Our starting design is a nanobody of 121 residues, modelled against a mostly helical patch of N-acylglucosamine-6-phosphate 2-epimerase from Bacillales. Every structure and effect on binding here comes from computation, not experiment.

The target sequence is: METTLNKMLLCEKMSIIASLPENRIDLAQAAIDAGVDGLKFHINVSHRASGNEFKDVAYYLEMFGEVRRKFSGPIGLVIGDEIEKVLGTNTKQLKELGFNYYSLYAKDIGSKMLLQNDLERTVAVNDKFCIEKVRMIESFNIQAVELSIVKKEDYGSPLNFEDLITYKSYRDNTKLPLIVPSQKNLVPDDMVILQEIGINAVMLGAVTIGSTVESIFEKISRFTKK

The starting nanobody is: QVQLVESGGGLVQAGGSLRLSCAASGFTIIDYHTHWYRQAPGKEREWVAAIVANTDRTHYADSVKGRFTISRDNAKNTVYLQMNSLKPEDTAVYYCNVYILVGGNNVADYWGQGTQVTVSS

Here is the predicted structure of the unmutated complex.
């Protein structure tokens, strides 16, 4: 029986989630071998700057099935990059395929989706999100907030004190678990201060772990210390 | 007491082969990932290869794929790096490394002292 997102995030130890830049078994195997606590994949997303395109779930059924069989931790899914792509998603089907939660920006979660509880869910907030509203998320069945609050021009730069103050402000404005995505180029030493300010997980994406089997295994191993 | 000791380095001509050993004591090597790193003069330490704990799965840097093979002998508590088709660019001090849980929730990284590999043209 796999661990739920909620169970993982409530552990005292800060969790490490790999957000994979492509839906490929070799990349997933590298992250699993490196000892991640969770995995996150993408469907129906188009990353124009990177050229990556994520198709609908039907294109990846065999690969997702194999990953579920190999991995006992929570598996998350970004199900679209705009509300029109997300409306009508069959969350029961996604649960049956082995996903534990979906992840979307607040603006992309349709109101009807909040009535469907087959999956856990995270909400991503961006740099324009009004921080005093984060507490309102607690009134809904949302398991964590993803702090995607770094401006795009600052992607890949080192984690700095301004970032830490912003993450701490979110910590102080909600009791929900907080996930920090690697929009900044995170290094293993950053884990100490992120844990001290109350971050529950980091989500390592291509900015930090790259896009190759080699880089994903090697860089995640530095964070998991495995 | 945890210890890693590398051996097997030396001077070899380009195209030649060497086998490095990383002998472990104070812990059981199969229970942990074992990594090989190398460091050439004036360069940052670079990851080379790993063998995954409790499995035979291996991972390699692109620069060494097809030429280097990492393996483990559990009876000798030793990890090997077989290096074939050596190039001058492989000249470096080679280190083995493991991360070990060492008291409650503390994880320490252990490194050997390194073994020099010099590849002449």
């Amino acid at each position: 029986m796999e661990t739920t997102l909620n169970k993982m995030l409530l552990c005292e130890k800060m969790s490490i989630i790999a957000s994979l830049p492509e839906n490929r078994i070799d990349l997933a195997q590298a992250a699993i071998d490196a000892g991640v606590d969770g995995l996150k994949f993408h469907i129906n997303v188009s990353h124009r700057a990177s050229g990556n395109e994520f198709k609908d779930v039907a294109y990846y059924l065999e690969m997702f099935g194999e990953v579920r069989r190999k991995f006992s931790g929570p598996i998350g899914l970004v199900i679209g990059d705009e509300i029109e792509k997300v409306l009508g998603t069959n969350t029961k089907q996604l649960k049956e395929l082995g996903f534990n939660y979906y992840s979307l920006y607040a603006k992309d979660i349709g109101s009807k989706m909040l009535l469907q509880n087959d999956l856990e869910r995270t909400v991503a907030v961006n740099d324009k999100f009004c921080i005093e509203k984060v507490r309102m998320i607690e009134s809904f069945n949302i398991q964590a907030v993803e702090l995607s609050i770094v401006k795009k021009e600052d992607y890949g730069s080192p984690l700095n004190f301004e970032d830490l103050i912003t993450y701490k402000s979110y910590r102080d404005n909600t009791k929900l678990p907080l996930i920090v995505p690697s929009q900044k180029n995170l290094v293993p030493d950053d884990m100490v201060i992120l844990q001290e300010i109350g971050i529950n997980a980091v989500m390592l994406g291509a900015v930090t772990i790259g896009s190759t089997v080699e880089s994903i295994f090697e860089k995640i191993s530095r964070f998991t210390k495995k | 007491q945890v210890q890693l000791v590398e051996s097997g380095g030396g001077l070899v001509q380009a195209g030649g082969s060497l086998r490095l050993s990383c002998a472990a004591s104070g812990f059981t090597i199969i229970d942990y990932h074992t990594h090989w790193y190398r460091q050439a003069p004036g360069k940052e330490r670079e990851w080379v290869a790993a063998i995954v704990a409790n499995t035979d799965r291996t991972h390699y840097a692109d620069s060494v794929k097809g030429r280097f093979t990492i393996s483990r002998d559990n009876a000798k508590n030793t990890v090997y790096l077989q290096m074939n088709s050596l190039k001058p660019e492989d000249t470096a001090v080679y280190y083995c490394n493991v991360y070990i849980l060492v008291g409650g929730n503390n994880v320490a990284d252990y490194w050997g002292q390194g073994t020099q590999v010099t590849v002449s043209s």

Numbering runs sequentially along each chain, not by an antibody scheme. Binder residues H35, W47, A50 and H59 gather around the target's F217. In CDR2, V52, R57 and H59 meet the target's D33, while Y99 and V107 of CDR3 lie against its K225. Each round mutates the reference, meaning the best binder so far.

Does H35Y with A50L favour or disfavour binding? The pair is predicted to disfavour it strongly. Both original side chains touch the target's F217, and the variant cannot be placed reliably. Two larger residues may crowd that ring, though we cannot separate their effects.

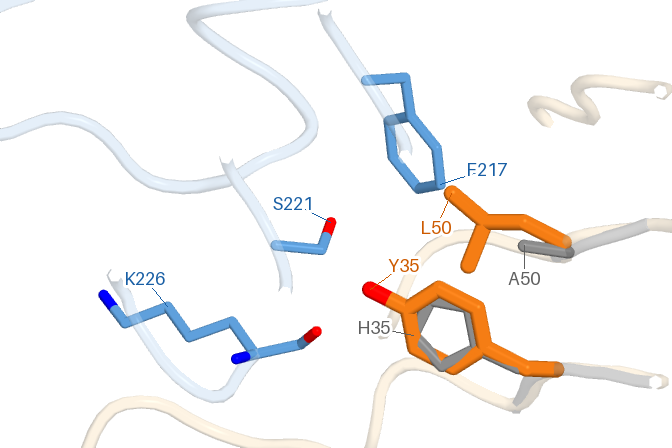
H35Y and A50L are shown near target F217, S221 and K226, with old side chains gray, new ones orange and target residues blue. Here and below, any dashes link polar atoms that lie close in one sampled model; only those that persist from model to model count as bonds in the text.

If you try R57P, what would you anticipate? A steep decline in predicted binding. The arginine rests against target Q29 and forms a salt bridge with D33; with proline, no convincing arrangement emerges. Proline cannot supply that charge and may also distort CDR2.

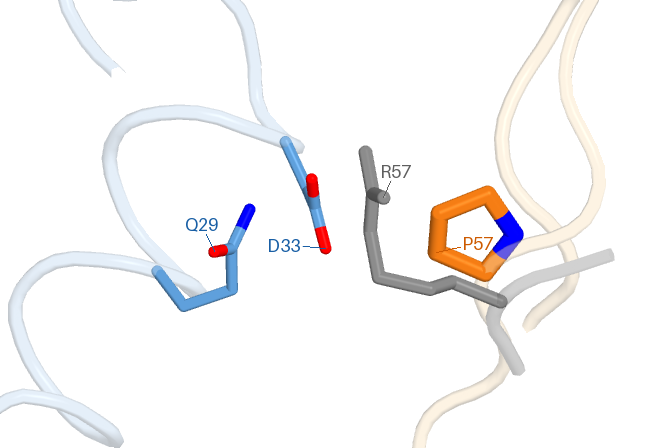
R57P is shown beside target Q29 and D33.

How does V52K with Y99D stack up against the reference? Far behind it in computed binding. V52 touches target D33, and Y99 lies along target K225 and K226. The new charges look complementary, yet the variant finds no dependable fit. Perhaps these sites need packing surface more than charge.

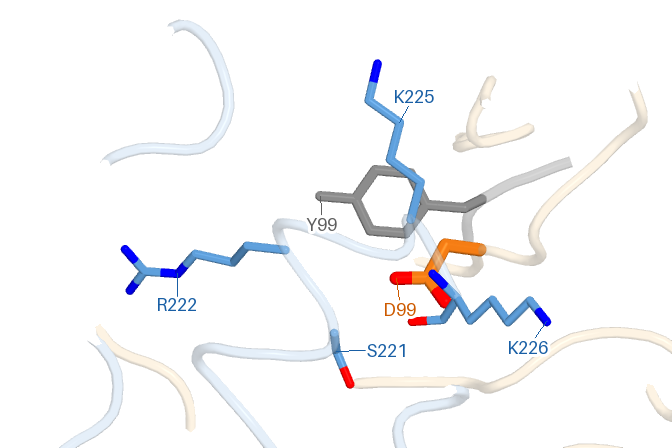
Y99D appears with target S221, R222, K225 and K226.

Are I29L and N106L together expected to increase affinity? Yes, an increase is expected, and this becomes the reference. Binder position 29 makes no lasting contact either way, but L106 settles against target K225 where asparagine had no stable partner. Leucine plausibly suits the hydrocarbon stretch of lysine, although neither mutation is tested alone. Elsewhere, the binder's H59 and Y60 backbone gain hydrogen bonds to target E214, while H33 and H35 lose theirs to the target backbone.

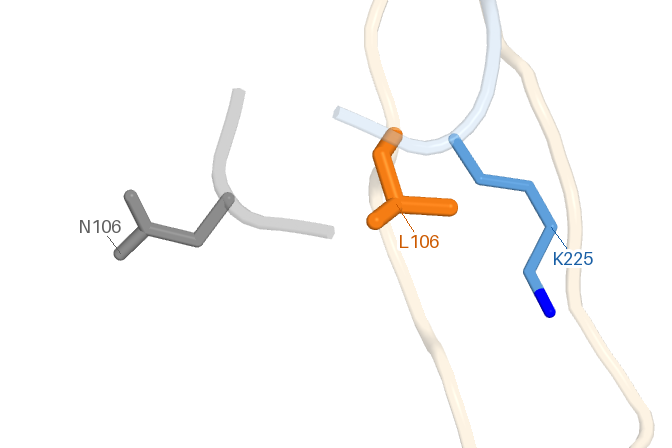
N106L is shown beside target K225.

Does L101Y help or hurt binding? It is predicted to hurt badly. Leucine sits against target T224, whereas tyrosine holds no consistent contact, and binder N97 and L106 both let go of target K225. The bigger ring may unsettle this part of CDR3.

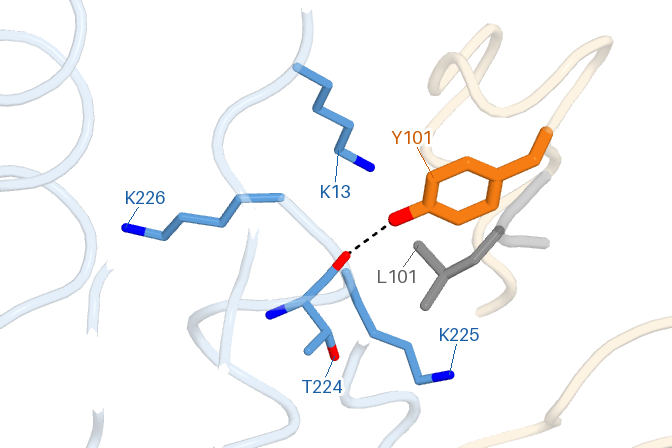
L101Y appears with target K13, T224, K225 and K226.

What would you expect from L101R with N105I? A large drop in modelled binding. Arginine trades leucine's packing on target T224 for a hydrogen bond to its backbone, and binder residue 105 goes from grazing target K13 to resting on Q195. The binder shifts, losing hydrogen bonds to target E214 and K225, and the new contacts apparently fail to compensate.

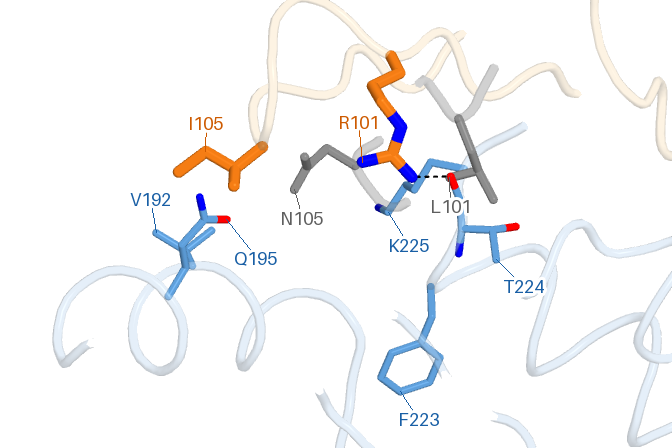
L101R and N105I are shown with target V192, Q195, F223, T224 and K225.

Where does H35L with H59Y stand against the reference? Roughly level in predicted binding, so the reference stays as it is. Y59 retains the hydrogen bond to target D33 and adds packing on D33 and V213, but the hydrogen bonds to E214 go. Meanwhile, binder residue 35 loses touch with target F217. A gain and a loss may be cancelling.

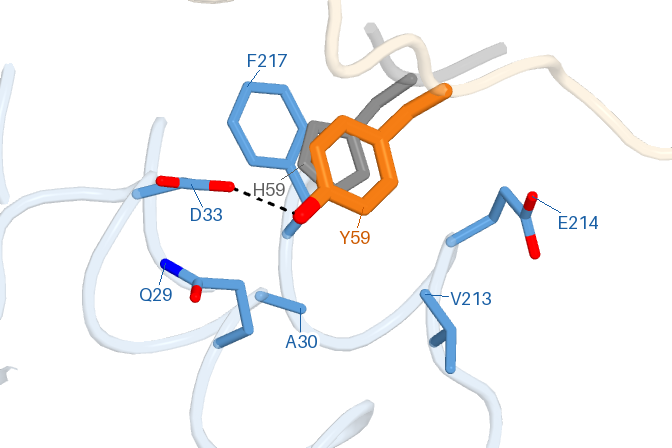
H59Y is shown among target Q29, A30, D33, V213, E214 and F217.

Should G104W raise affinity? No, a large decrease is expected. Glycine only brushes target K13 and D37. Tryptophan reaches target E12, but the binder moves, giving up hydrogen bonds to target E214 even as its own H33 and H35 regain their starting contacts. The loop may need glycine's small size or backbone freedom.

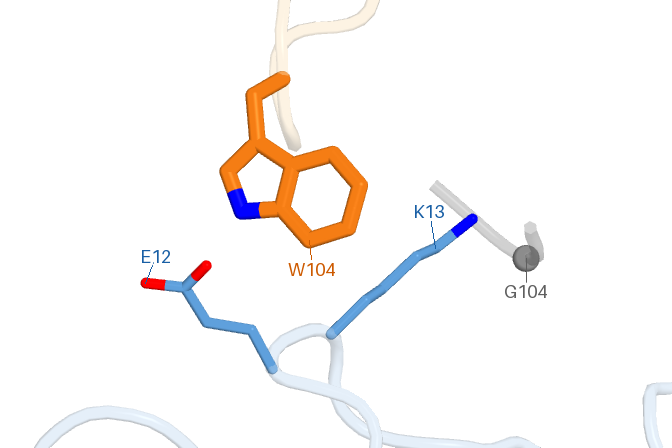
G104W appears beside target E12 and K13.

Is V52N with R57Y favourable or unfavourable for binding? Very unfavourable, by prediction. Both original residues contact target D33, and the variant has no trustworthy placement. As with proline, losing the arginine's salt bridge is a likely cause, though V52N may contribute.

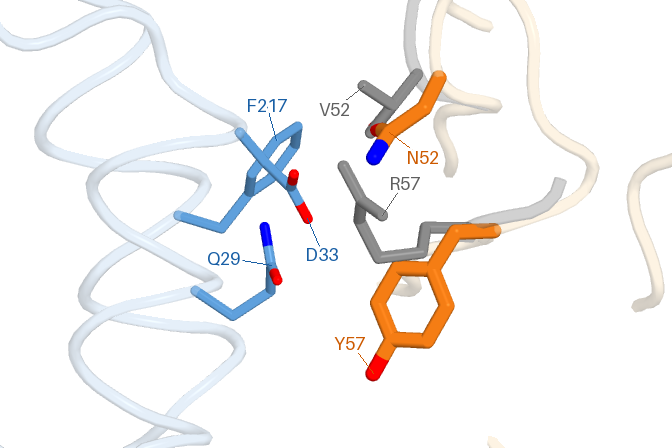
R57Y and V52N are shown with target Q29, D33 and F217.

Suppose we try G104E with D109G: what follows? Predicted binding falls sharply. G104 skims target K13 and D37, and D109 skims target K225. Such light contacts explain little, and no reliable complex is available for comparison. Removing one glycine and adding another could reshape CDR3.

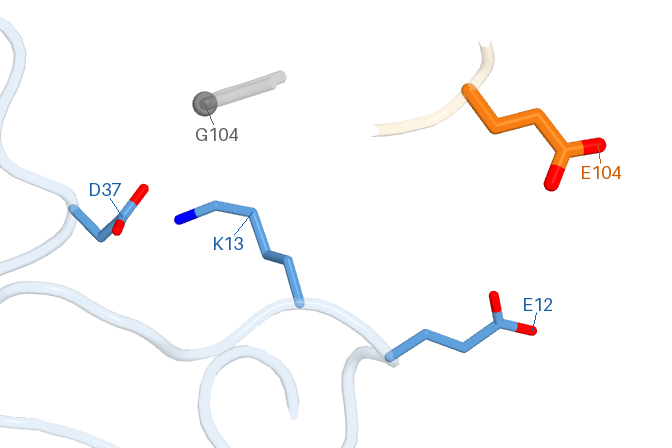
G104E is shown near target E12, K13 and D37.

How does H59N with G103K compare with the reference? It trails far behind in computed binding, with no well-defined position on the target. H59 touches target A30 and F217 and hydrogen-bonds to D33 and E214, a span asparagine may be too small to cover. Lysine at 103 could also repel target K13, which the glycine just reaches.

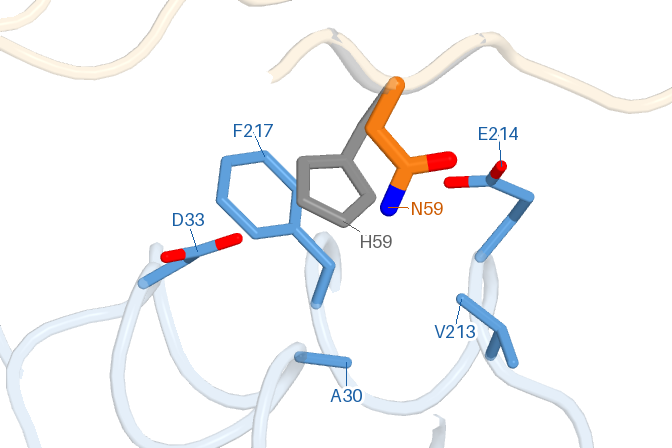
H59N appears among target A30, D33, V213, E214 and F217.

Would H35Q with G104L be expected to increase affinity? No, a large decrease is expected. H35 lies against target F217, G104 just reaches target K13 and D37, and the variant settles into no credible complex. Leucine joins tryptophan and glutamate in suggesting that position 104 has little tolerance for a side chain, though H35Q may share the blame.

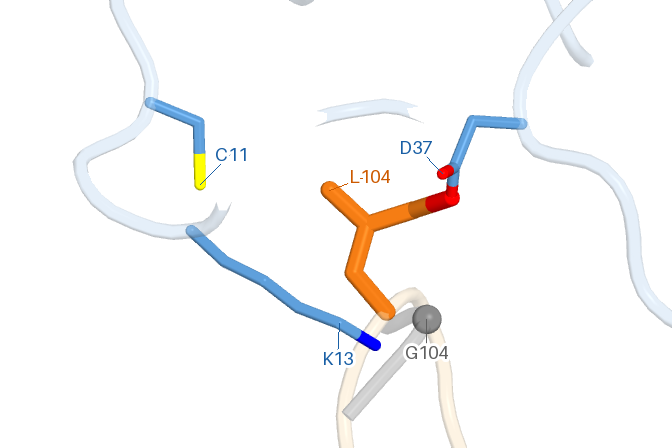
G104L is shown near target C11, K13 and D37.

Does H59Y alone favour or disfavour binding? It is predicted to favour it, and the mutation joins the reference. Tyrosine keeps histidine's packing on target A30, E214 and F217 and its hydrogen bond to D33, while also pressing against D33 and V213. Binder H33 picks up contacts with target D33 and F217, and target K225 exchanges a hydrogen bond from binder N97 for a salt bridge with binder D109. Broader packing seems to outweigh the lost hydrogen bonds to target E214. We can now infer that H35L offsets this benefit in the earlier pairing.

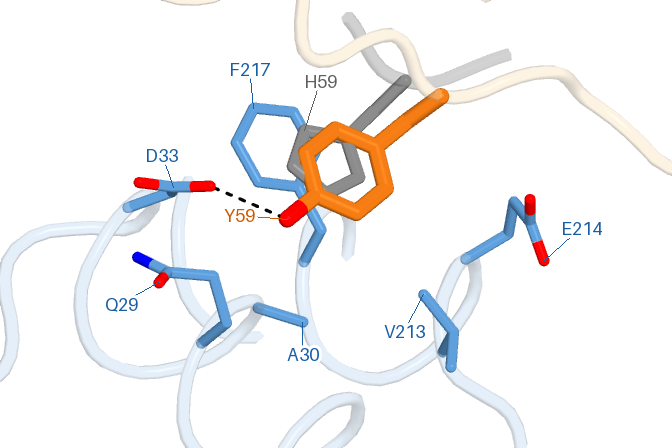
H59Y appears with target Q29, A30, D33, V213, E214 and F217.

If you try I100K with N105Y, what would you anticipate? An improvement in predicted binding, and both mutations pass into the reference. Binder position 100 has no regular partner on the target before or after. Y105, however, lies against target K13, which asparagine hardly reaches, and binder N97 recovers its hydrogen bond to target K225. A ring along the lysine's hydrocarbon chain is a plausible source of the gain, though K100 could act indirectly through the loop.

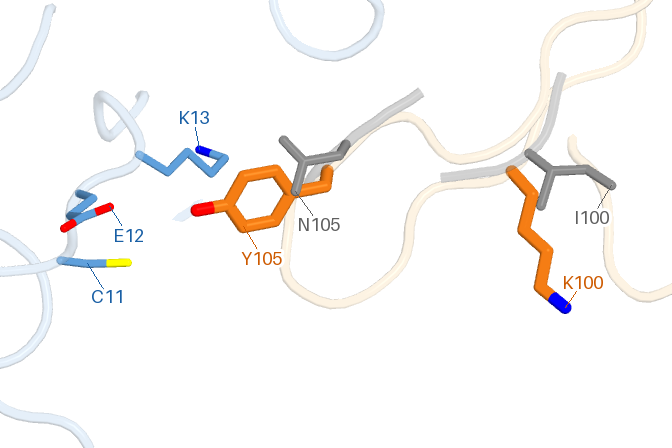
N105Y and I100K are shown with target C11, E12 and K13.

How does Y105M measure up to the reference? Roughly level in computed binding, so tyrosine stays. Methionine rests on target K13 just as tyrosine does. That suggests this contact needs reach and nonpolar surface, with no special requirement for a ring or a hydroxyl.

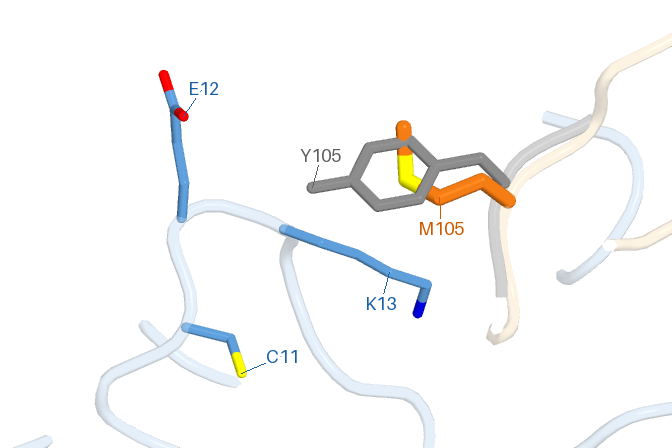
Y105M appears beside target C11, E12 and K13.

Are Y99Q and G104E together expected to raise affinity? No, a steep fall is expected. Glutamine keeps tyrosine's contact with target K225, and E104 leans on target K13 where glycine only grazes it. But binder Y105 loses its hold on that lysine, and binder N97 loses its hydrogen bond to target K225. Glutamate may displace a more useful partner or strain the loop, although losing the ring at 99 could also matter.

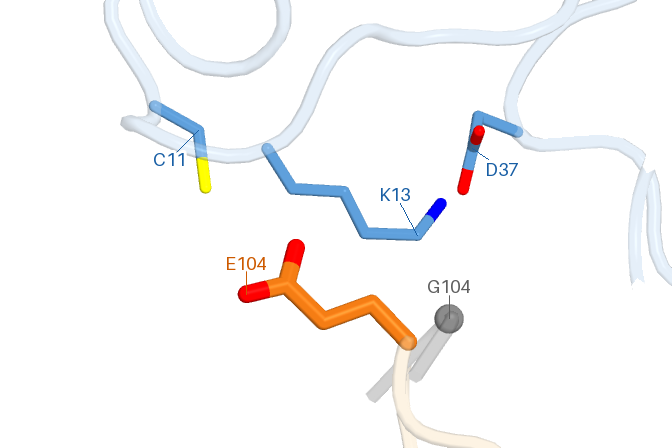
G104E is shown with target C11, K13 and D37.

The best design overall carries I29L, H59Y, I100K, N105Y and N106L. It is predicted to bind far better than the starting nanobody, and its interface is modelled with confidence.

Its sequence is: QVQLVESGGGLVQAGGSLRLSCAASGFTLIDYHTHWYRQAPGKEREWVAAIVANTDRTYYADSVKGRFTISRDNAKNTVYLQMNSLKPEDTAVYYCNVYKLVGGYLVADYWGQGTQVTVSS

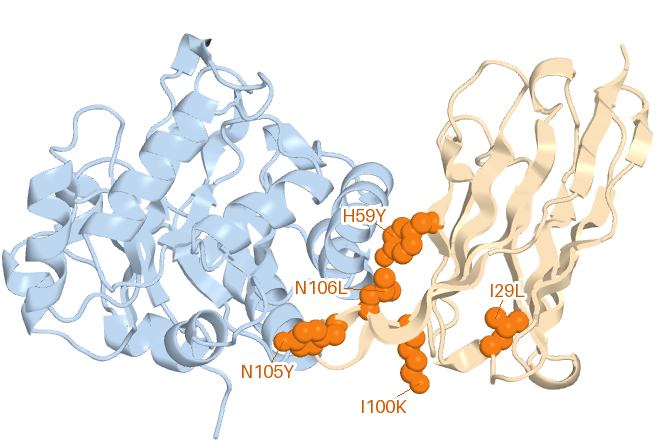
The whole final complex is shown with the target pale blue, the binder pale orange and the side chains that differ from the start as orange spheres.

So what does this target want from a binder? Around its F217, the predictions favour a snug cluster of binder H35, W47, A50, V52 and Y59, with tyrosine at 59 the one gain traced to a single mutation. For its D33, they favour the positive charge of binder R57 together with a hydrogen bond from Y59. The target's lysines appear to reward nonpolar surface from CDR3: Y99 and L106 against K225, supported by polar N97 and acidic D109, and tyrosine or methionine at 105 against K13.

The predictions also favour keeping leucine at binder position 101, against target T224, and glycine at 104. They argue against enlarging 35 and 50 together, replacing R57, or adding a charge merely because an opposite one lies nearby, though much of that caution rests on paired mutations whose separate effects are unknown.